Client: The target is the YlxP-like protein from Actinomycetota: MFTGILTLDLRLGDVHSLKEKRGVVRPILAEVRRRFEVAVAEVGHLDLHRRSLIGVAVIAADAAHCRHVLEACERWVADRPDVELLSAHQRLVGEEDDE

The starting antibody Fv, with heavy (HC) and light (LC) chains each numbered sequentially, is: VH: EVQLVESGGGLVQPGGSLRLSCAASGFAFEYRYMNWVRQAPGKGLEWVGDINKKNISYTTHYAESVKGRFTISRDDSKNSLYLQMNSLKTEDTAVYYCARNHFGGGGSSRRKYNENPWGQGTTVTVSS VL: DIVMTQTPLSLSVTPGQPASISCKSSQSLVDDDDFTYLNWVLQKPGQSPQRLIYEVSKRDSGVPDRFSGSGSGTDFTLKISRVEAEDVGVYYCMQDLGLPTFGQGTKLEIK

Co-folded model of the target and the binder:
């Protein structure tokens, strides 16, 4: 069993309040969750108006599937015209049998 | 291609009203913040105001010089931005540009987002 | 509002020579996200404005490397290492930390 973890560091557009930020971020979270059937939440930069750190997690039987799903999530978010992707980091956590 | 085309400028007397339009094409208009910027004859650039997208309830902001007199609106189904100008003053005489919000680099699928995000402008003259 | 002050307001330069434009803001343009919200915009004769530099020193796509931006906090500089005829126009600094405001503009001419 493997767990894939992706963190996406985003700059937001012309956003002047946390209320406006939520209007940008909430649709992104909802669409990523629906499209890719992953766990997703804002996990950092919570008090910053123009920045958001989004965390994504997926569980699968094999590592290649995790990587494929996370790459699709990253590409979809990076292609949005209303954000700038500053960085993306993937991490894979696997449980390996004792031999 | 990205295009922004302003229209609706003209000559108007002080105290009058005028409505400017900006037709957008070649980009995902509904995702972009939109701005109005003006330039008085022989003068510099002055930001007039902006309007956000639907997901942020079309929130608007205005320069102090126009607050209460100007109203920005948009129609995403027509890819159009509007500026309603009321109680016009002679100091409102300017070329009015619409401009989309501009993001810098980053992102793996970035295209030519750095193409000029301004229209050609429409002229408003307020004089008696 | 954040006031942006440019110097000089006019600059006449021999082709091939350097040019330097200063911009000062009435308050720091650094936000709590550690980014600095200072841009440079050029308006060539008879054209609409275009952004040259964002985040103090980052060139937009297609902007020649003879353009460089620097500065921090409240003091910023745009430099052109070798002025060319195509560089004529009016240069504005602009902040978008708060509601956007522009400097007065610096008109660059060729002698």

Consultant: All the structures and binding effects we discuss are predicted, not measured.

Client: What does LC D32I do?

Consultant: LC Asp32 rests against target Leu48. Predicted affinity falls with isoleucine, and no reliable pose emerges to explain why. The starting design remains the parent.

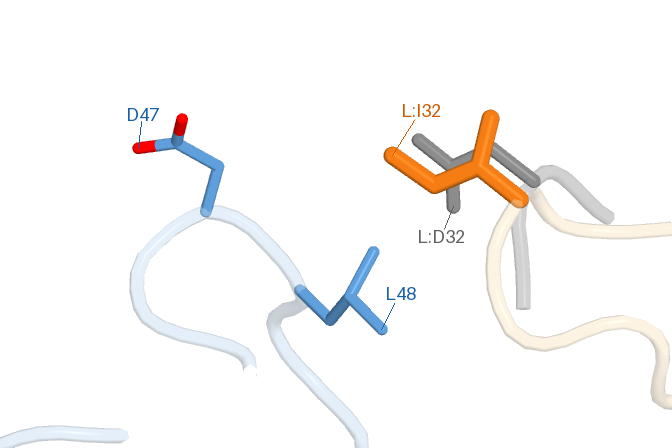
LC D32I beside target Asp47 and Leu48, with the old side chain gray, the new one orange and target residues blue. In every panel, a dashed line is a polar contact in that particular model; the text counts only contacts that most of the models share.

Client: And HC N55P/LC F35Y?

Consultant: HC Asn55 touches target Gly23 and Pro27, while LC Phe35 lies against target Arg11, Arg51 and Leu86. The pair lowers predicted affinity, leaving no trustworthy pose. Proline might strain its loop, but either edit could be responsible.

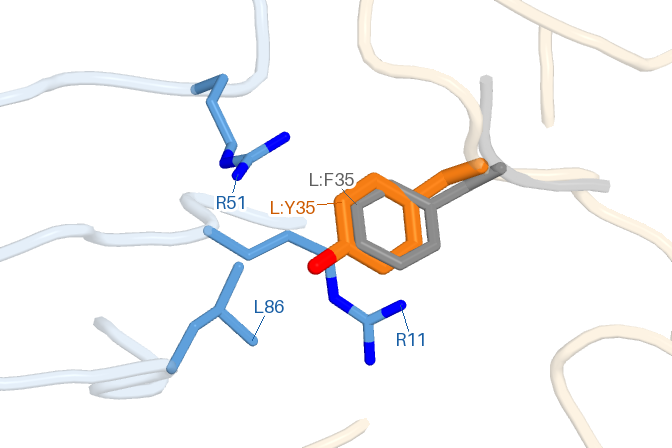
LC F35Y with target Arg11, Arg51 and Leu86.

Client: What about HC G107M/LC G98S?

Consultant: These glycines graze target Ala78 and His16, respectively. Predicted affinity holds steady. HC Met107 brushes target Glu84, and LC Ser98 target His16 and Arg50, probably too lightly to matter.

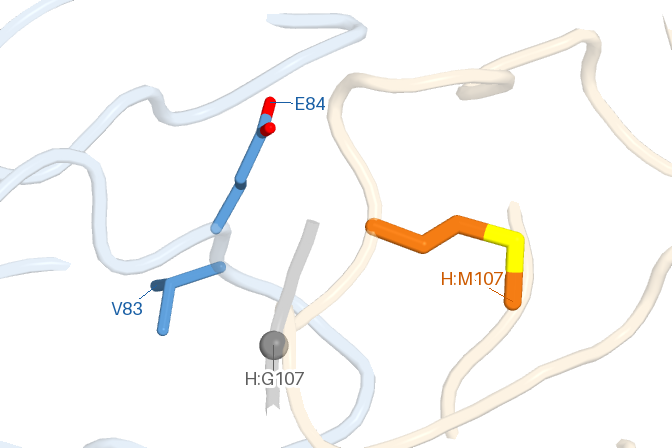
HC G107M near target Val83 and Glu84, with the parent overlaid on the new pose.

Client: How does HC N101G fare?

Consultant: HC Asn101 makes faint contact with target Gly13 and Asp14. The mutant matches the parent in predicted affinity. Glycine still skims target Asp14, suggesting the side chain contributes little here.

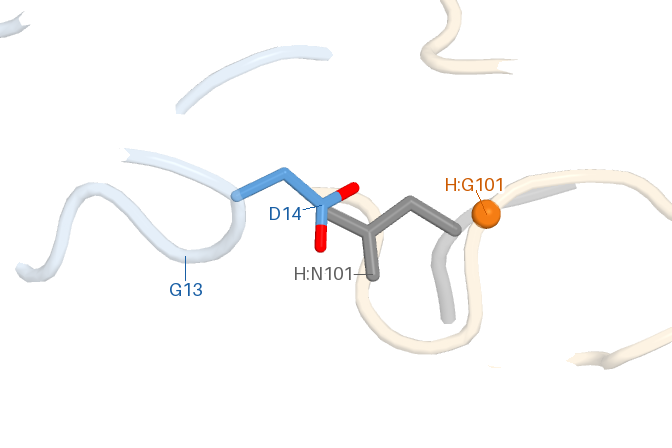
HC N101G beside target Gly13 and Asp14.

Client: What happens with HC Y33K?

Consultant: HC Tyr33 leans on target Asp14 and hydrogen-bonds to its backbone. Predicted affinity rises, and this mutant becomes the parent. Lysine stays against Asp14, bonds to it through its own backbone and adds a hydrogen bond to target His16. HC Asn52 also gains a bond to the Asp14 backbone, although HC Phe103 leaves target Leu12. A flexible, positive side chain plausibly suits this acidic, polar loop.

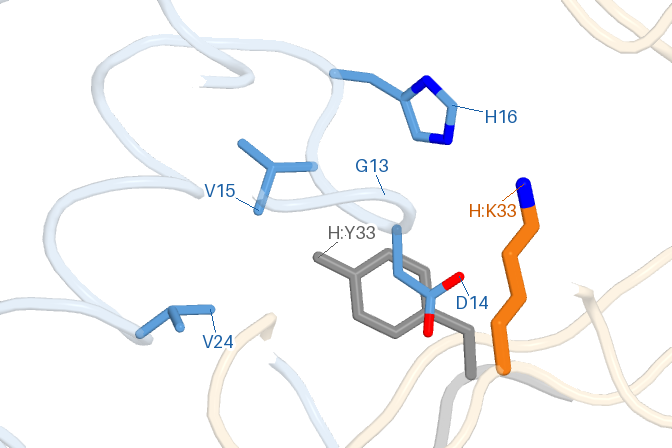
HC Y33K among target Gly13, Asp14, Val15, His16 and Val24.

Client: And LC D31L on that parent?

Consultant: LC Asp31 forms a salt bridge with target Arg50. There is no appreciable change in predicted affinity. Leucine packs against Arg50 instead, while HC Lys33 trades its backbone bond to target Asp14 for a salt bridge. Such gains may offset the lost charge pair. The parent stays.

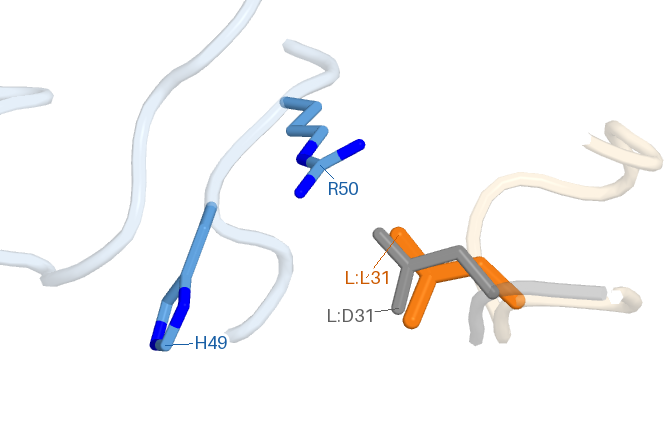
LC D31L beside target His49 and Arg50.

Client: What about HC N55G/LC F35Y?

Consultant: In this parent, HC Asn55 meets target Gly23, and LC Phe35 meets target Arg11 and Leu86. Predicted affinity stays level. Glycine scarcely reaches Gly23, and tyrosine keeps only the Arg11 contact. LC Tyr37 loses its hydrogen bond to Arg11, but new bonds elsewhere may compensate. This hints that proline was the trouble in the earlier pairing, though the parents differ.

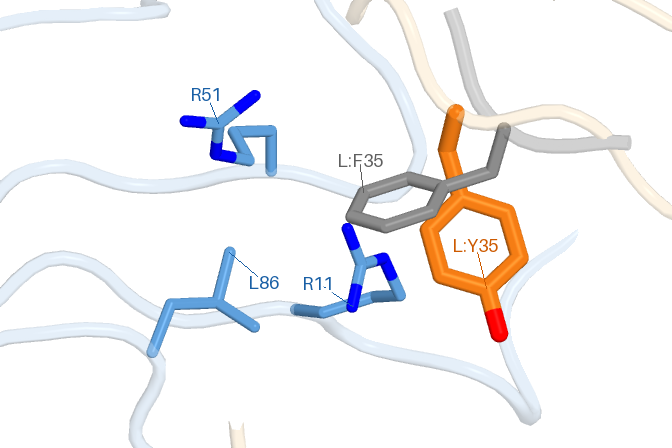
LC F35Y with target Arg11, Arg51 and Leu86.

Client: How about HC G107S?

Consultant: HC Gly107 now grazes target Glu84. Serine leaves predicted affinity essentially unchanged and finds no lasting partner. HC Gly105 and Gly106 gain backbone bonds with target Pro81 and Arg80, respectively, without evident benefit.

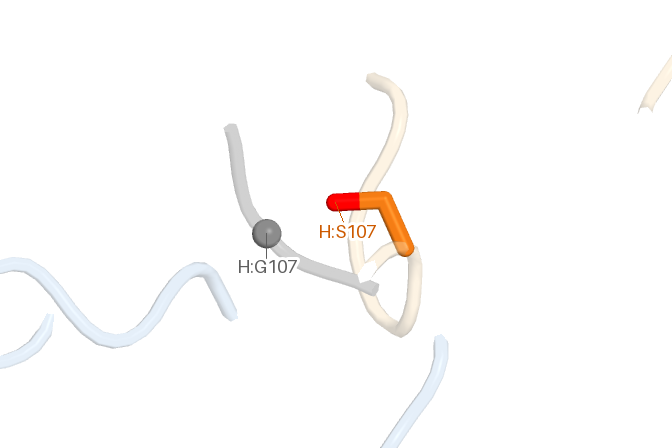
HC G107S, with the parent overlaid on the new pose and no target residue close enough to draw.

Client: What does LC F35W/L97Q do?

Consultant: LC Phe35 contacts target Arg11 and Leu86, and the LC Leu97 backbone bonds to target Arg50. Predicted affinity is about the same. Tryptophan retains only Arg11, glutamine just brushes Arg50, and salt bridges to both arginines disappear. LC Glu55 no longer sits near target Glu84, so reduced repulsion may balance those losses.

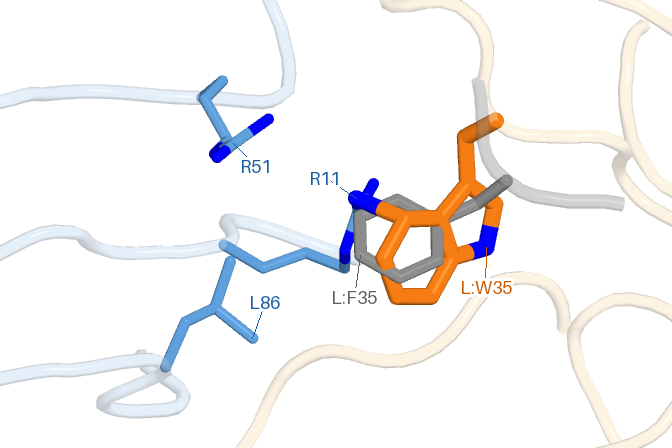
LC F35W with target Arg11, Arg51 and Leu86.

Client: And HC N55S/LC Y37H?

Consultant: HC Asn55 touches target Gly23, while LC Tyr37 both packs against and hydrogen-bonds to target Arg11 and Arg50. Predicted affinity falls sharply, with no dependable pose. The shorter histidine may fail to span both arginines, though the serine edit could also contribute.

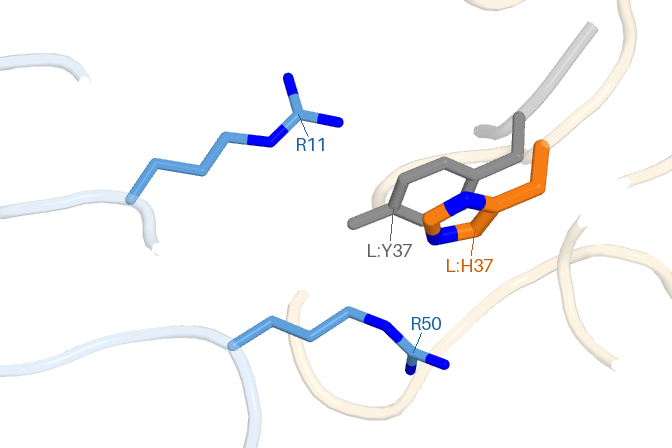
LC Y37H with target Arg11 and Arg50.

Client: What comes of LC D31G/F35L?

Consultant: LC Asp31 pairs with target Arg50, and LC Phe35 covers target Arg11 and Leu86. A large fall in predicted affinity follows, and the pose is uncertain. Earlier mutants tolerate leucine at LC 31 and other rings at LC 35, so the cost may come from losing the aromatic face, loosening the loop with glycine, or both.

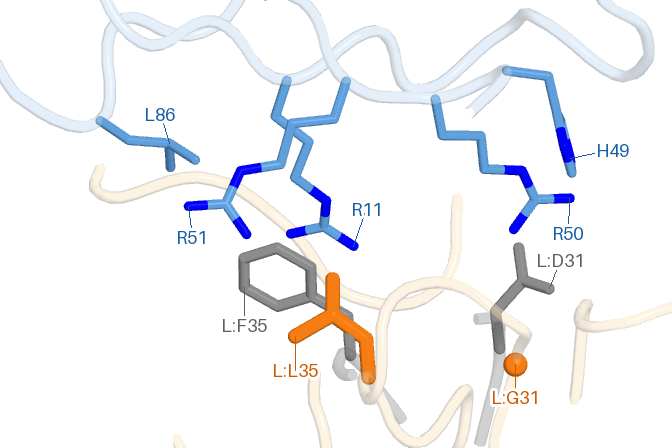
LC D31G/F35L overlaid on the parent's pose, near target Arg11, Arg50, Arg51 and Leu86.

Client: What about HC N101G/LC D34G?

Consultant: HC Asn101 hydrogen-bonds to target Asp14 in this parent, while LC Asp34 has no stable target contact. Predicted affinity rises substantially, making this the new parent. HC Gly101 only skims Asp14, and LC Gly34 still lacks a partner. The gains lie elsewhere: the HC His102 backbone bonds to target Asp14, HC Gly106 pairs backbones with target Gly13, and HC Arg32 packs against target Asp82.

The glycines may let the loops settle differently. Neither earns sole credit, since HC N101G alone was neutral in another parent and LC D34G appears only in this pair.

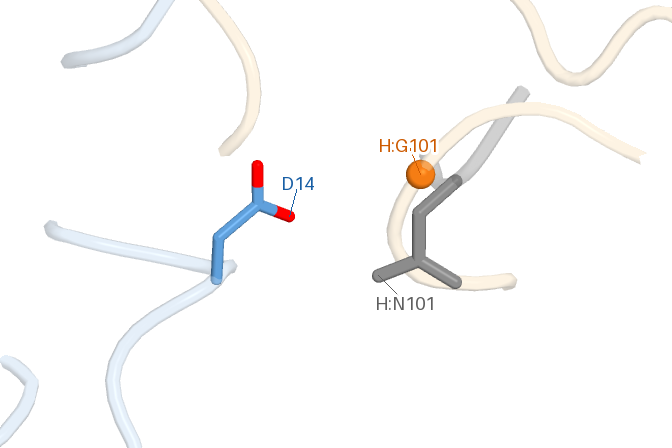
HC N101G beside target Asp14.

Client: How does HC H102I compare?

Consultant: HC His102 rests on target Gly13, alongside that backbone bond to Asp14. Predicted affinity hardly moves. Isoleucine packs against both residues, perhaps making up for the lost bond. The parent keeps histidine.

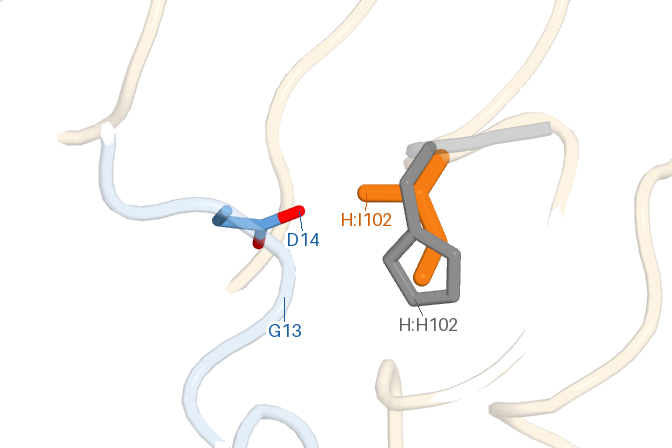
HC H102I beside target Gly13 and Asp14.

Client: And HC S108I/Y113F?

Consultant: Both original residues touch target Pro81, and HC Ser108 hydrogen-bonds to the backbone of target Arg80. Here predicted affinity falls steeply, and the pose shifts. HC Ile108 pairs backbones with target Leu85 and packs against it and Ser87, while HC Phe113 stays on Pro81. HC Arg32 and Lys53 lose their salt bridges to target Asp14 and Asp82. New packing apparently cannot replace these polar anchors, though the edits' separate effects are unknown.

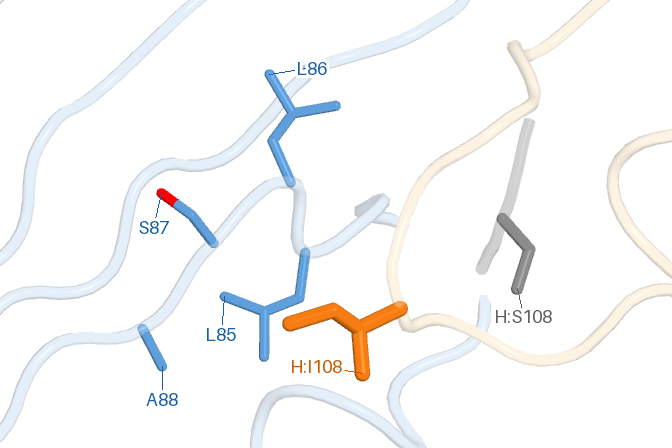
HC S108I near target Leu85, Leu86, Ser87 and Ala88, with the parent overlaid on the new pose.

Client: What does HC K33Y/I56Y do?

Consultant: HC Lys33 packs and hydrogen-bonds with target Asp14 and His16, and HC Ile56 sits against target Glu20 and Val24. Predicted affinity falls far below the parent's, and no convincing pose remains. Undoing the favorable lysine edit probably contributes, and tyrosine at HC 56 may crowd the target helix.

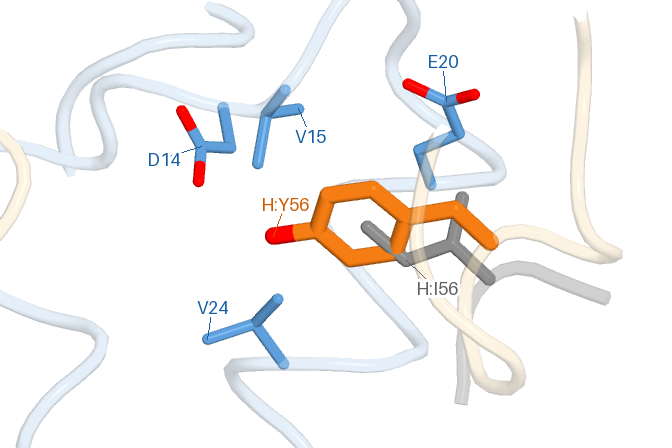
HC I56Y with target Asp14, Val15, Glu20 and Val24.

Client: Which design ranks highest overall?

Consultant: The one carrying HC Y33K/HC N101G/LC D34G. Its predicted affinity is far above the start's, with moderate confidence in the modelled interface. Its sequence is: VH: EVQLVESGGGLVQPGGSLRLSCAASGFAFEYRKMNWVRQAPGKGLEWVGDINKKNISYTTHYAESVKGRFTISRDDSKNSLYLQMNSLKTEDTAVYYCARGHFGGGGSSRRKYNENPWGQGTTVTVSS VL: DIVMTQTPLSLSVTPGQPASISCKSSQSLVDDDGFTYLNWVLQKPGQSPQRLIYEVSKRDSGVPDRFSGSGSGTDFTLKISRVEAEDVGVYYCMQDLGLPTFGQGTKLEIK

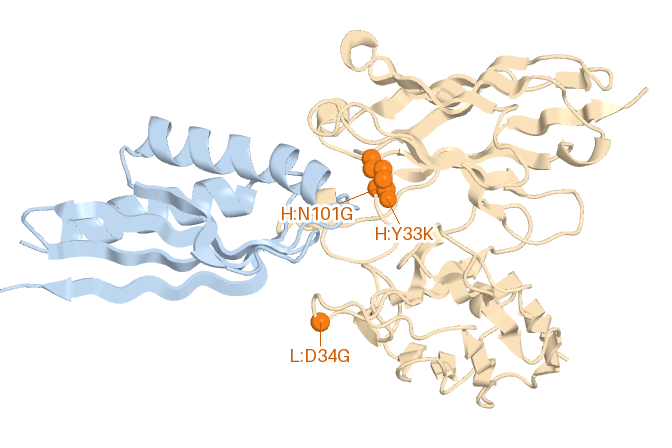
The whole complex, with the target pale blue, the binder pale orange and HC Y33K/HC N101G/LC D34G as orange spheres.

Client: So what does this target want from a binder?

Consultant: The predictions favor positive side chains facing its acidic loops: HC Arg32 and Lys33 at target Asp14, and HC Lys53 at target Asp82. They favor glycines at HC 101 and LC 34 together, with small residues at HC 106 to 109 hydrogen-bonding to the target's backbone. HC Ile56 supplies compact packing against the helix. Around target Arg11 and Arg50, they favor an aromatic ring at LC 35 and tyrosine at LC 37, with aspartate kept at LC 32.

They argue against isoleucine at LC 32. Less certainly, because these edits came in pairs, they disfavor proline at HC 55, tyrosine at HC 56, smaller side chains at LC 35 or 37, and removing the hydroxyls from HC 108 and 113.